Reshaping a Minibinder Against an Intracellular Protease 1 Domain Protein

The target is an intracellular protease 1 domain protein from Actinomycetes, possibly one domain of a longer chain. Its sequence is: MLPGGTGNADALRLDEAAVEIVKKHVEAGRPLGVICHGGWILTDADVLKGRTLTSFPSLKTDLRNAGATWVDEEVHVDEGLVSSRTPDDLPAFNAKIVEEFAEGKH

The site spans a target strand and the neighboring helices and loops. The starting design, a 73-residue minibinder, has the sequence: QNFDEAFPLIVFGYGDSETDYFAIIIAISKDEPPSPKSYDEEKVKSKKGKRMLKKFVDATMEAAKEVQEKLRQ

Structure prediction before any mutation:
Amino acid sequence: MLPGGTGNADALRLDEAAVEIVKKHVEAGRPLGVICHGGWILTDADVLKGRTLTSFPSLKTDLRNAGATWVDEEVHVDEGLVSSRTPDDLPAFNAKIVEEFAEGKH
Amino acid sequence: QNFDEAFPLIVFGYGDSETDYFAIIIAISKDEPPSPKSYDEEKVKSKKGKRMLKKFVDATMEAAKEVQEKLRQ
Repeated sequence: MLPGGTGNADALRLDEAAVEIVKKHVEAGRPLGVICHGGWILTDADVLKGRTLTSFPSLKTDLRNAGATWVDEEVHVDEGLVSSRTPDDLPAFNAKIVEEFAEGKH
Repeated sequence: QNFDEAFPLIVFGYGDSETDYFAIIIAISKDEPPSPKSYDEEKVKSKKGKRMLKKFVDATMEAAKEVQEKLRQ
């Protein structure tokens, strides 16, 4: 019984309030950043059709099944959606976060 | 926290078999200092997970402050 890892990784996507916040932001065209396993919540928010992103590699099929195109990139930007793969990508991720989020989408 | 006034939203997720899962939600506005208090720190139980959470929070807060400065220009 490992209560960490996989079980805890599903907890955020089961939080209906967190899912709704994410859905509202993406539908309003507001910038959003996700990294590693954070992309799972996007499948529950049902906002991935036609989008392109990266993630921790184990999410690839899940994201594709939700309608997204998955890429293997250190950081990817898709119209305000900024994504990265692992904690090692944080420097590149944060640089794009600053650039994209300061521009905003009205 | 009033998310209707916030513009950018940053969501981090981390999980593996050795650590607890955690998520960081940071709302960035022109007027209020960025705050990561919208995440649930109490779910991070392992020493490795706490170390990763601190690393994410520190790096993310630096980026959030820079975004806020640019928004105020």

All structures and outcomes here are computed, so the comparisons reflect predictions and not measured affinities. Each variant makes one or two swaps in the template, meaning the best design so far. Residues belong to the binder unless identified as the target's.

The first variant is Asp20→Arg/Leu71→Ser. Asp20, in a loop, has no steady target contact, while Leu71, in the helix, rests on target Ala102. Predicted affinity is lower than the template's. The variant has no reliable pose, so its contacts are unknown. Serine may give up useful nonpolar contact, but the charge reversal at position 20 could also be responsible.

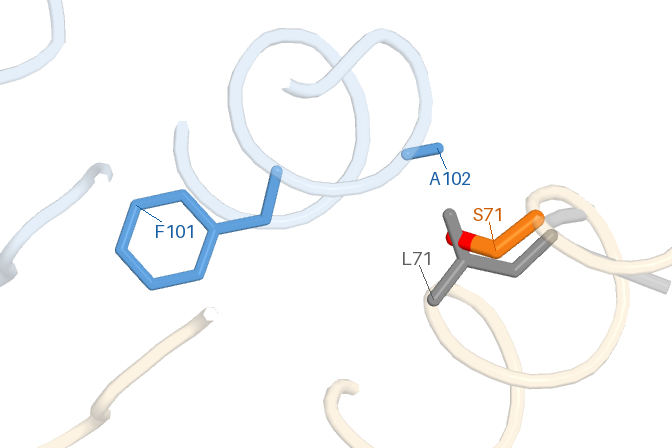
Leu71→Ser near target Phe101 and Ala102, with the old side chain gray, the new one orange and target residues blue. These views use one predicted model apiece and draw its polar contacts as dashes; a bond that most other predictions lack is treated as absent in the text.

Leu9→Trp/Val11→Phe alters the first strand. Leu9 touches target His25 and Leu32 and makes backbone hydrogen bonds with target Pro31 and Gly33; the Val11 backbone also bonds to that glycine. In this variant, the binder's modelled hold on the target is weaker. No dependable placement emerges. Paired strands must lie close together, and one or both bulky rings may crowd them apart.

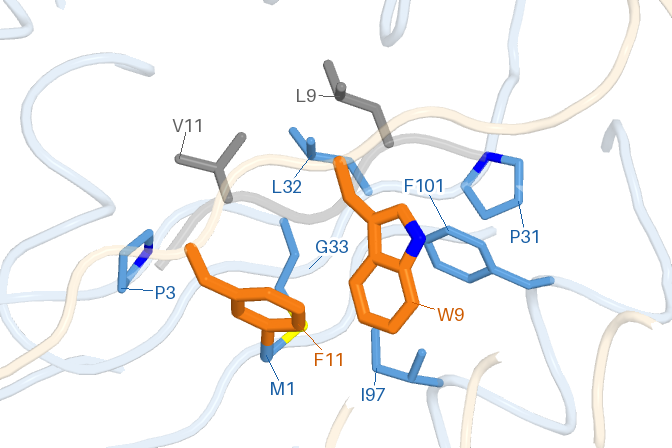
Leu9→Trp/Val11→Phe with target Pro31, Leu32, Gly33, Ile97 and Phe101.

Val11→Thr changes just one of the two residues bonded to target Gly33. If this swap is engineered into the binder, the target is expected to find it a looser partner. The resulting pose is uncertain. Threonine has nearly the shape of valine but replaces a methyl group with a hydroxyl, which suggests that nonpolar character matters here.

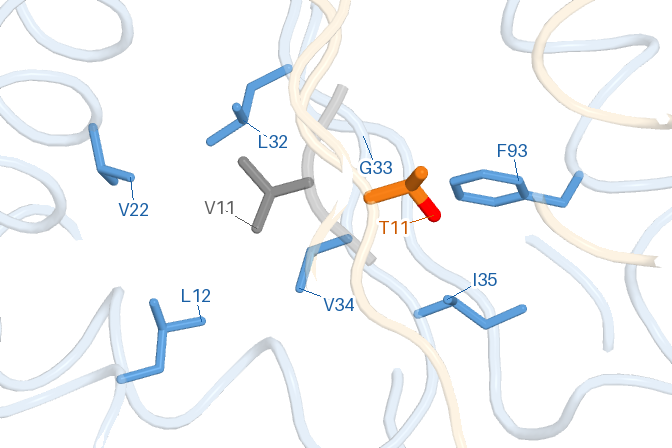
Val11→Thr with target Leu32, Gly33, Val34 and Ile35.

In Phe7→Ser/Ala59→Ser, the outgoing phenylalanine lies in the first strand against target Arg30 and Pro31, and the helical alanine bonds through its backbone to target Asn94. Computed scoring places the variant above the template, and both swaps are carried forward. Ser7 makes a backbone hydrogen bond to target His25, while Ser59 keeps the bond to target Asn94 and adds another through its hydroxyl. Phe12 also gains target Cys36 and Pro87, and Tyr21 gains target Trp40. A small polar side chain plausibly suits the asparagine amide, although neither swap can be credited alone.

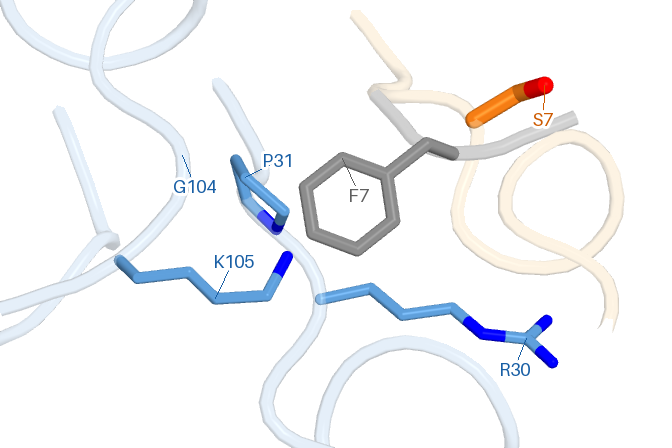
Phe7→Ser beside target Arg30 and Pro31.

Ser7→Pro replaces the new serine whose backbone bonds to target His25. This variant has lower predicted affinity than the template. That bond survives, but Leu9 loses its backbone bond to target Pro31. Proline restricts the chain's geometry and may strain the nearby strand pairing.

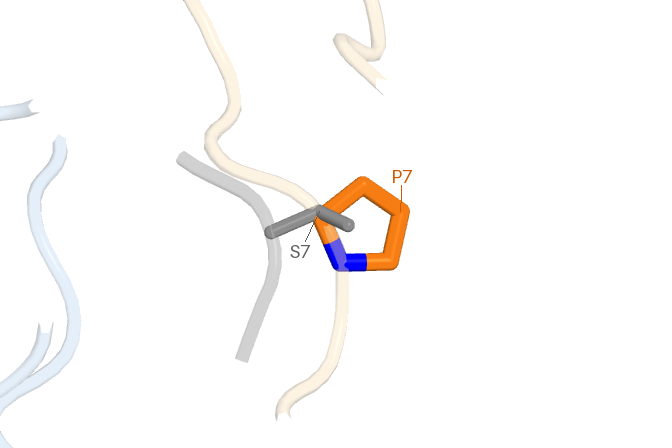
Ser7→Pro, with no target residue close enough to be drawn.

Met52→Gln changes a helix residue that leans on target Pro87. The binder's predicted hold is essentially unchanged, and the template keeps methionine. Gln52 touches the same proline. Elsewhere Tyr14, Tyr21 and Leu71 gain contacts, while Phe56 loses target Ile35. Glutamine is similarly long and flexible, which may be enough at this position.

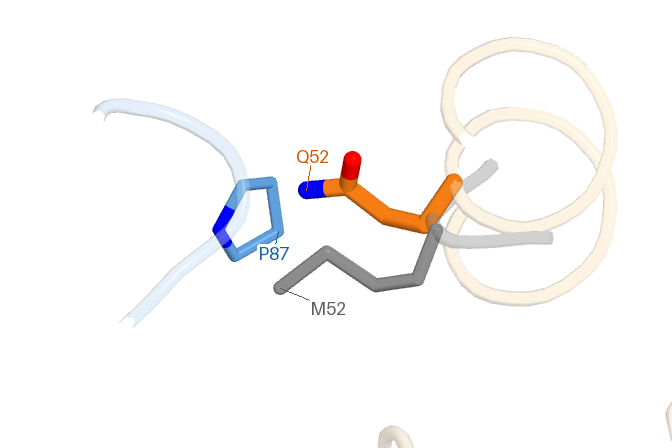
Met52→Gln beside target Pro87.

Met52→Leu/Leu71→Glu revisits that methionine along with Leu71, which now only grazes target Phe101 and Ala102. With both swaps built in, the target is predicted to find the binder a looser partner. Leu52 still meets target Pro87, Glu71 brushes target Phe101, and Tyr21 loses target Trp40. A carboxylate beside a nonpolar patch may be unfavorable, but the branched leucine could contribute too.

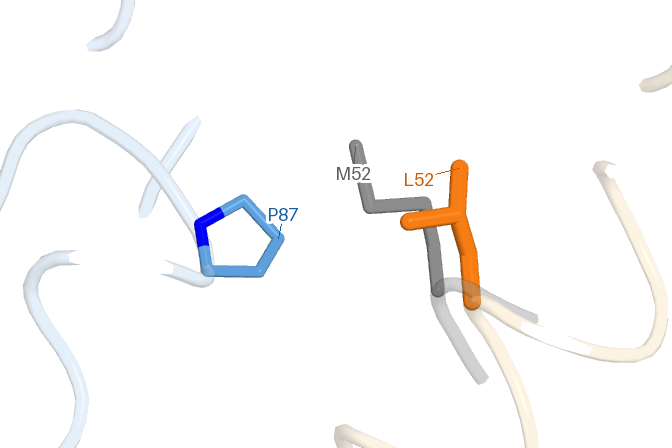
Met52→Leu beside target Pro87.

Tyr39→Arg replaces a third-strand ring lying against target Leu12 and Asp15. The prediction places it far below the template. No trustworthy pose is found. Although arginine could in principle pair with the aspartate, it probably substitutes poorly for a broad aromatic face against the leucine or within the binder's own fold.

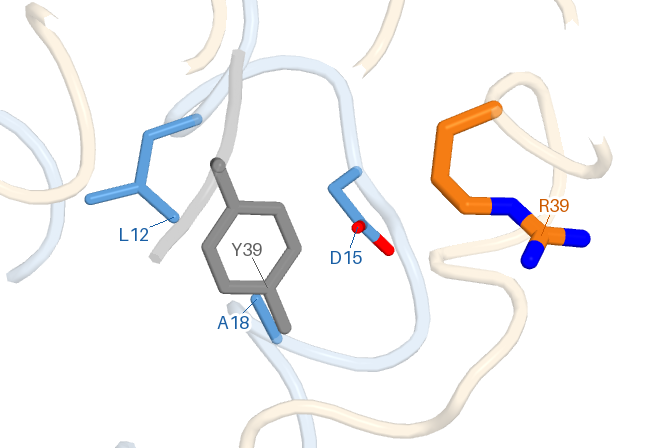
Tyr39→Arg laid onto the earlier design's pose, with target Leu12, Asp15 and Ala18.

Tyr21→Arg/Ser59→Asp changes a loop tyrosine touching target Ala9 and Trp40, and the serine bonded to target Asn94. Predicted affinity is far lower than the template's. The binder cannot be placed with confidence. Lost aromatic packing and the cost of stripping water from new charges are both plausible causes, and this pair cannot separate them.

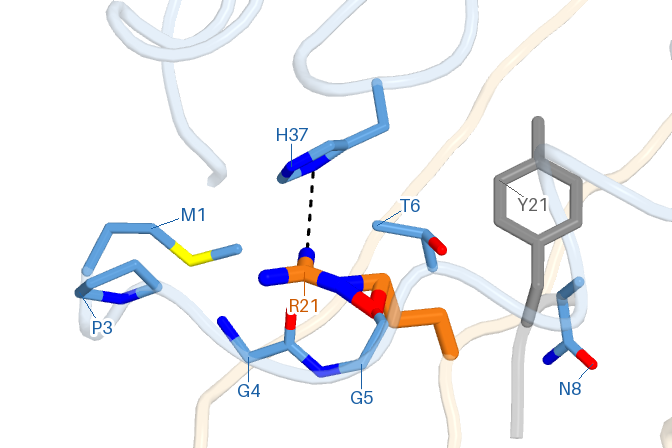
Tyr21→Arg with target Gly5, Thr6, Asn8 and His37.

Phe56→Ala/Leu71→Ile alters two helix residues, the first resting on target Ile35 and the second skimming target Phe101 and Ala102. The modelled hold on the target is weaker. The new contacts are unresolved. Removing the ring could leave a hydrophobic cavity, though isoleucine, which suits helices less well than leucine, may share the blame.

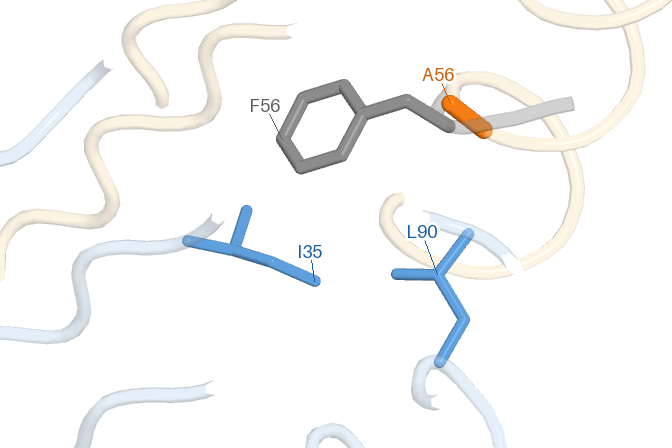
Phe56→Ala with target Ile35 and Leu90.

Ala23→Val/Phe56→Asn changes the same phenylalanine together with a second-strand alanine that touches target Leu12. If both are introduced, the target is expected to find a much looser partner. Again there is no reliable pose. Asparagine, like alanine, would withdraw nonpolar bulk from target Ile35, while valine might crowd position 23.

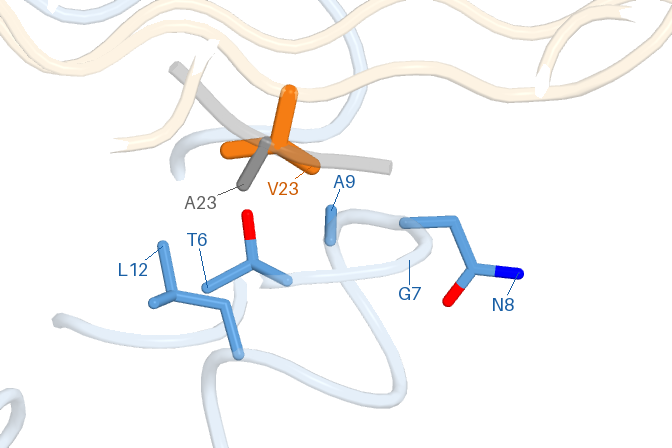
Ala23→Val with target Asn8, Ala9 and Leu12.

Val11→Pro replaces a residue that now pairs its backbone with target Gly33 and Ile35 and touches target Gly38. Computed scoring puts it far below the template. The complex has no well-defined arrangement. Proline lacks the amide hydrogen needed for full strand pairing, a likely penalty beyond the change in polarity that threonine brings.

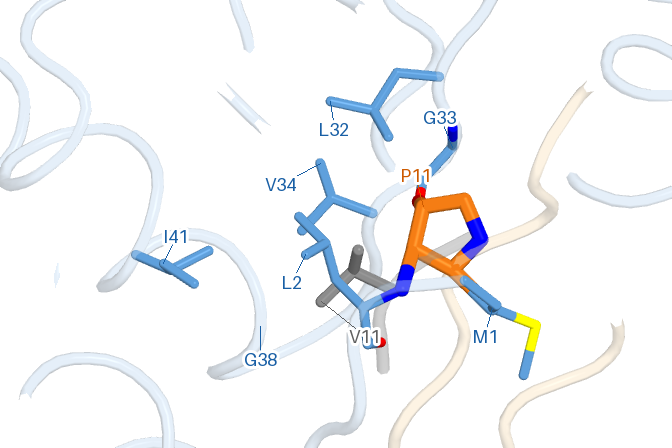
Val11→Pro with target Gly33, Val34, Gly38 and Ile41.

Pro8→Gly removes a first-strand ring that sits against target Pro31 and Phe101. This variant has far higher predicted affinity and becomes the template. Gly8 only brushes those residues and target His25, but Ile28 now reaches target Phe101. Ser7 loses its bond to target His25, and Tyr39 loses target Leu12 and Asp15. The contacts alone do not explain so large a gain; a smaller, more flexible residue may let the strands settle together.

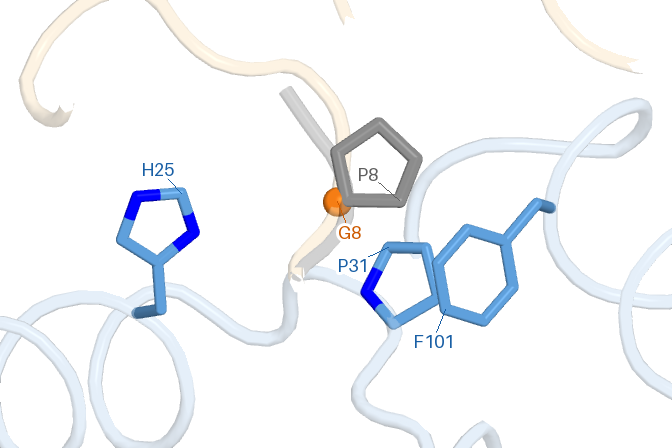
Pro8→Gly with target His25, Pro31 and Phe101.

Leu9→Asp changes the next residue, which nestles among target Val22, His25 and Leu32 and pairs with target Pro31 and Gly33. The binder's predicted hold is much weaker. Asp9 touches and hydrogen bonds to target His25, but of the other contacts it keeps only the bond to target Gly33. Tyr21 gains target Gly5, Thr6 and Asn8. These additions apparently cannot repay the cost of putting a charge in a largely nonpolar pocket.

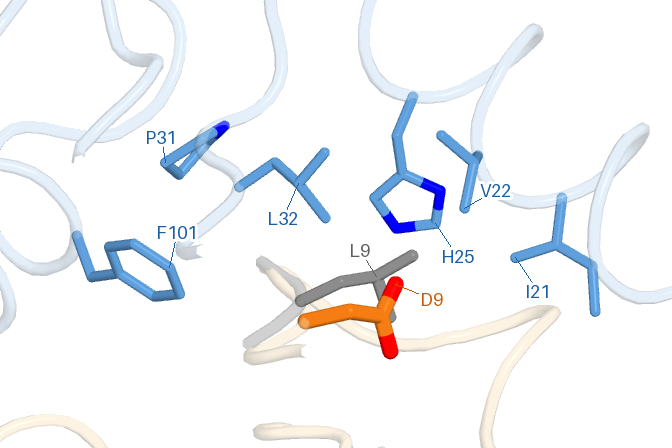
Leu9→Asp with target Val22, His25, Pro31 and Leu32.

Met52→Pro/Glu66→Lys alters helix residues that touch target Pro87 and Val98, respectively. With these swaps, the target is predicted to find the binder a far looser partner. Lys66 keeps its contact, but Pro52 has no steady one. Lys55 loses target Pro87 and a salt bridge to target Asp88, and Phe12 loses target Cys36, although Tyr14 and Tyr39 gain contacts. Proline may distort this part of the helix, but its effect is not isolated from the charge reversal.

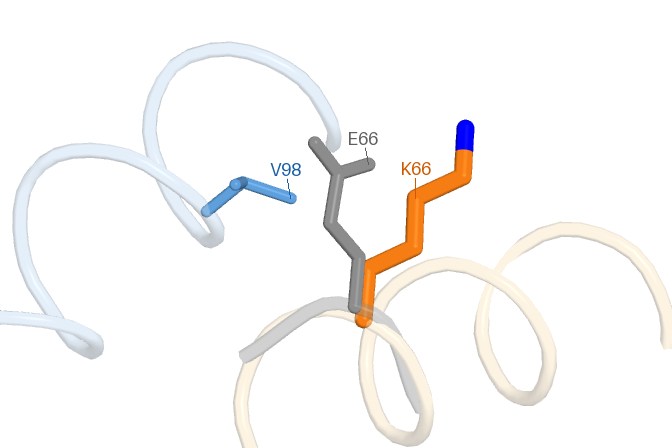
Glu66→Lys beside target Val98.

Thr60→Asp replaces a helix residue that hydrogen bonds to target Asn94. The calculation places it below the template. Asp60 retains the bond and adds contact with target Phe93, while Leu9 loses target Val22 and Phe12 loses target Pro87. Accommodating a charge here may shift the binder enough to loosen packing along its strand.

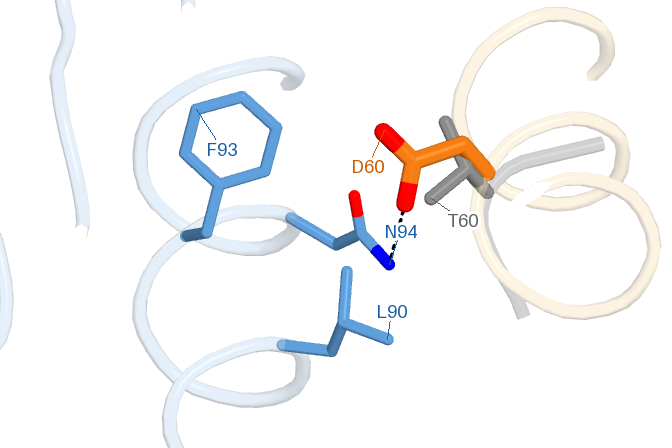
Thr60→Asp with target Leu90, Phe93 and Asn94.

Lys55→Leu replaces the helix lysine that touches target Pro87 and forms the salt bridge to target Asp88. Predicted affinity is higher, and the swap joins the template. Leu55 lies against target Leu90 instead. Tyr39 gains target Ala11 and Leu12 and a hydrogen bond to target Asp15, while Leu9 loses target Leu32. Salt bridges compete with water and often contribute little, so burying two leucines together may be worth more.

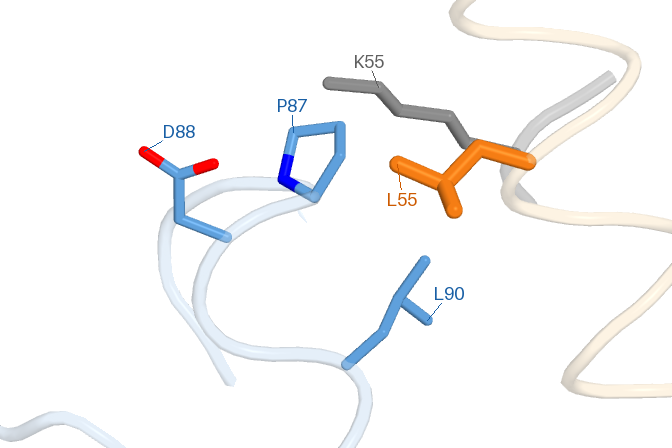
Lys55→Leu with target Pro87, Asp88 and Leu90.

Ser7→Pro returns, now beside Gly8, where the serine only lightly touches target His25, Arg30 and Pro31. In this variant, the modelled hold is weaker. Pro7 makes the same glancing contacts, and Ser59 gains a backbone bond to target Asn94. The contacts do not explain the decline, but the same result in two templates suggests an unfavorable backbone constraint.

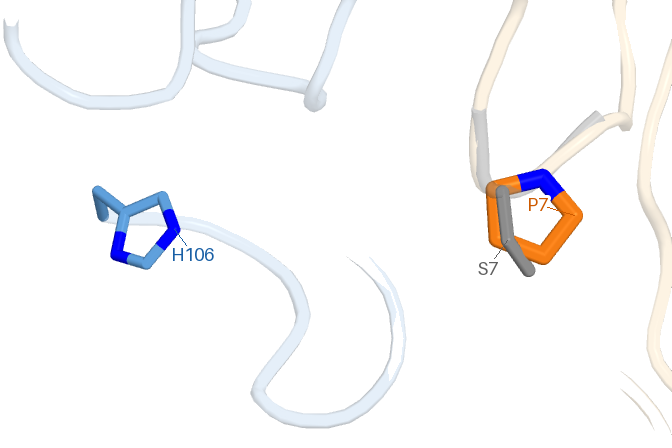
Ser7→Pro near target His106.

Phe56→Met/Ala63→Val changes two helix residues, the ring against target Ile35 and Leu90 and the alanine against target Asn94. If both are engineered in, the target is expected to find a looser partner. Met56 trades target Ile35 for target Pro87, Val63 adds target Ile97, and Leu9 regains target Leu32, but Thr60 loses its bond to target Asn94. Methionine may fill the ring's space poorly, or valine may nudge the helix away.

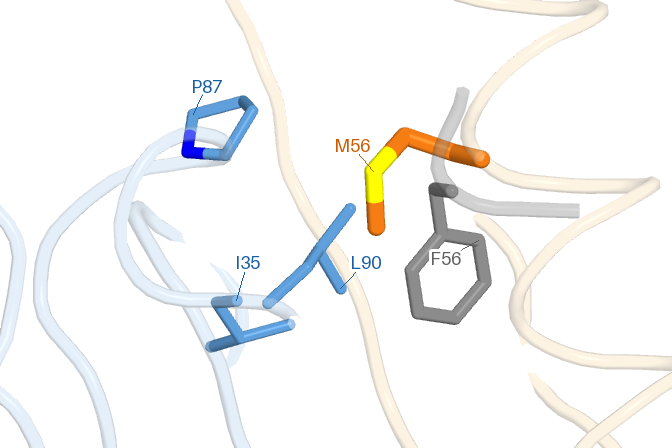
Phe56→Met with target Ile35, Pro87 and Leu90.

The best design overall carries Phe7→Ser/Pro8→Gly/Lys55→Leu/Ala59→Ser. It has a confidently modelled interface and is predicted to bind far better than the start. Its sequence is: QNFDEASGLIVFGYGDSETDYFAIIIAISKDEPPSPKSYDEEKVKSKKGKRMLKLFVDSTMEAAKEVQEKLRQ

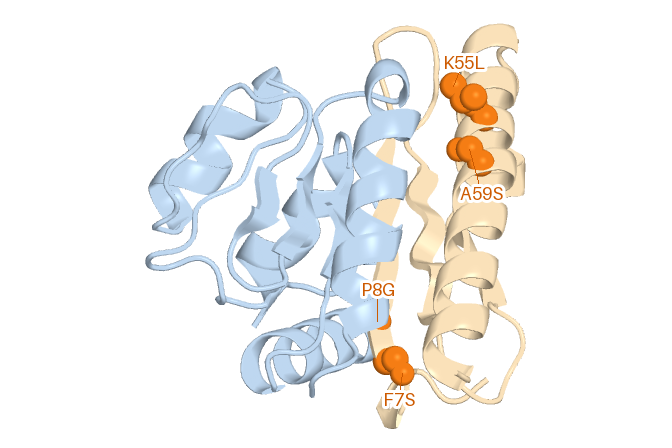
The final complex, with the target pale blue, the binder pale orange and side chains that differ from the start as orange spheres.

Against this target, the predictions favor a binder strand whose positions 9, 11 and 13 make backbone bonds along target Pro31 to His37. They prefer medium-sized nonpolar side chains at 9 and 11, and glycine over proline at 8. Ile10 and Phe12 add packing beside them in the model, while Tyr21 and Tyr39 lay aromatic rings against target Trp40 and Leu12, respectively.

Along the helix, the favored design sets Leu55 and Phe56 against target Leu90, offers neutral hydroxyls from Ser59 and Thr60 to target Asn94, and covers the patch from target Ile97 to Ala102 with Val67 and Leu71. Position 52 accepts methionine or glutamine. The predictions argue against proline at 7 or 11, threonine at 11, aspartate at 9 or 60, and arginine at 39. Paired swaps suggest, less firmly, avoiding large rings at 9 and 11 and keeping the rings at 21 and 56.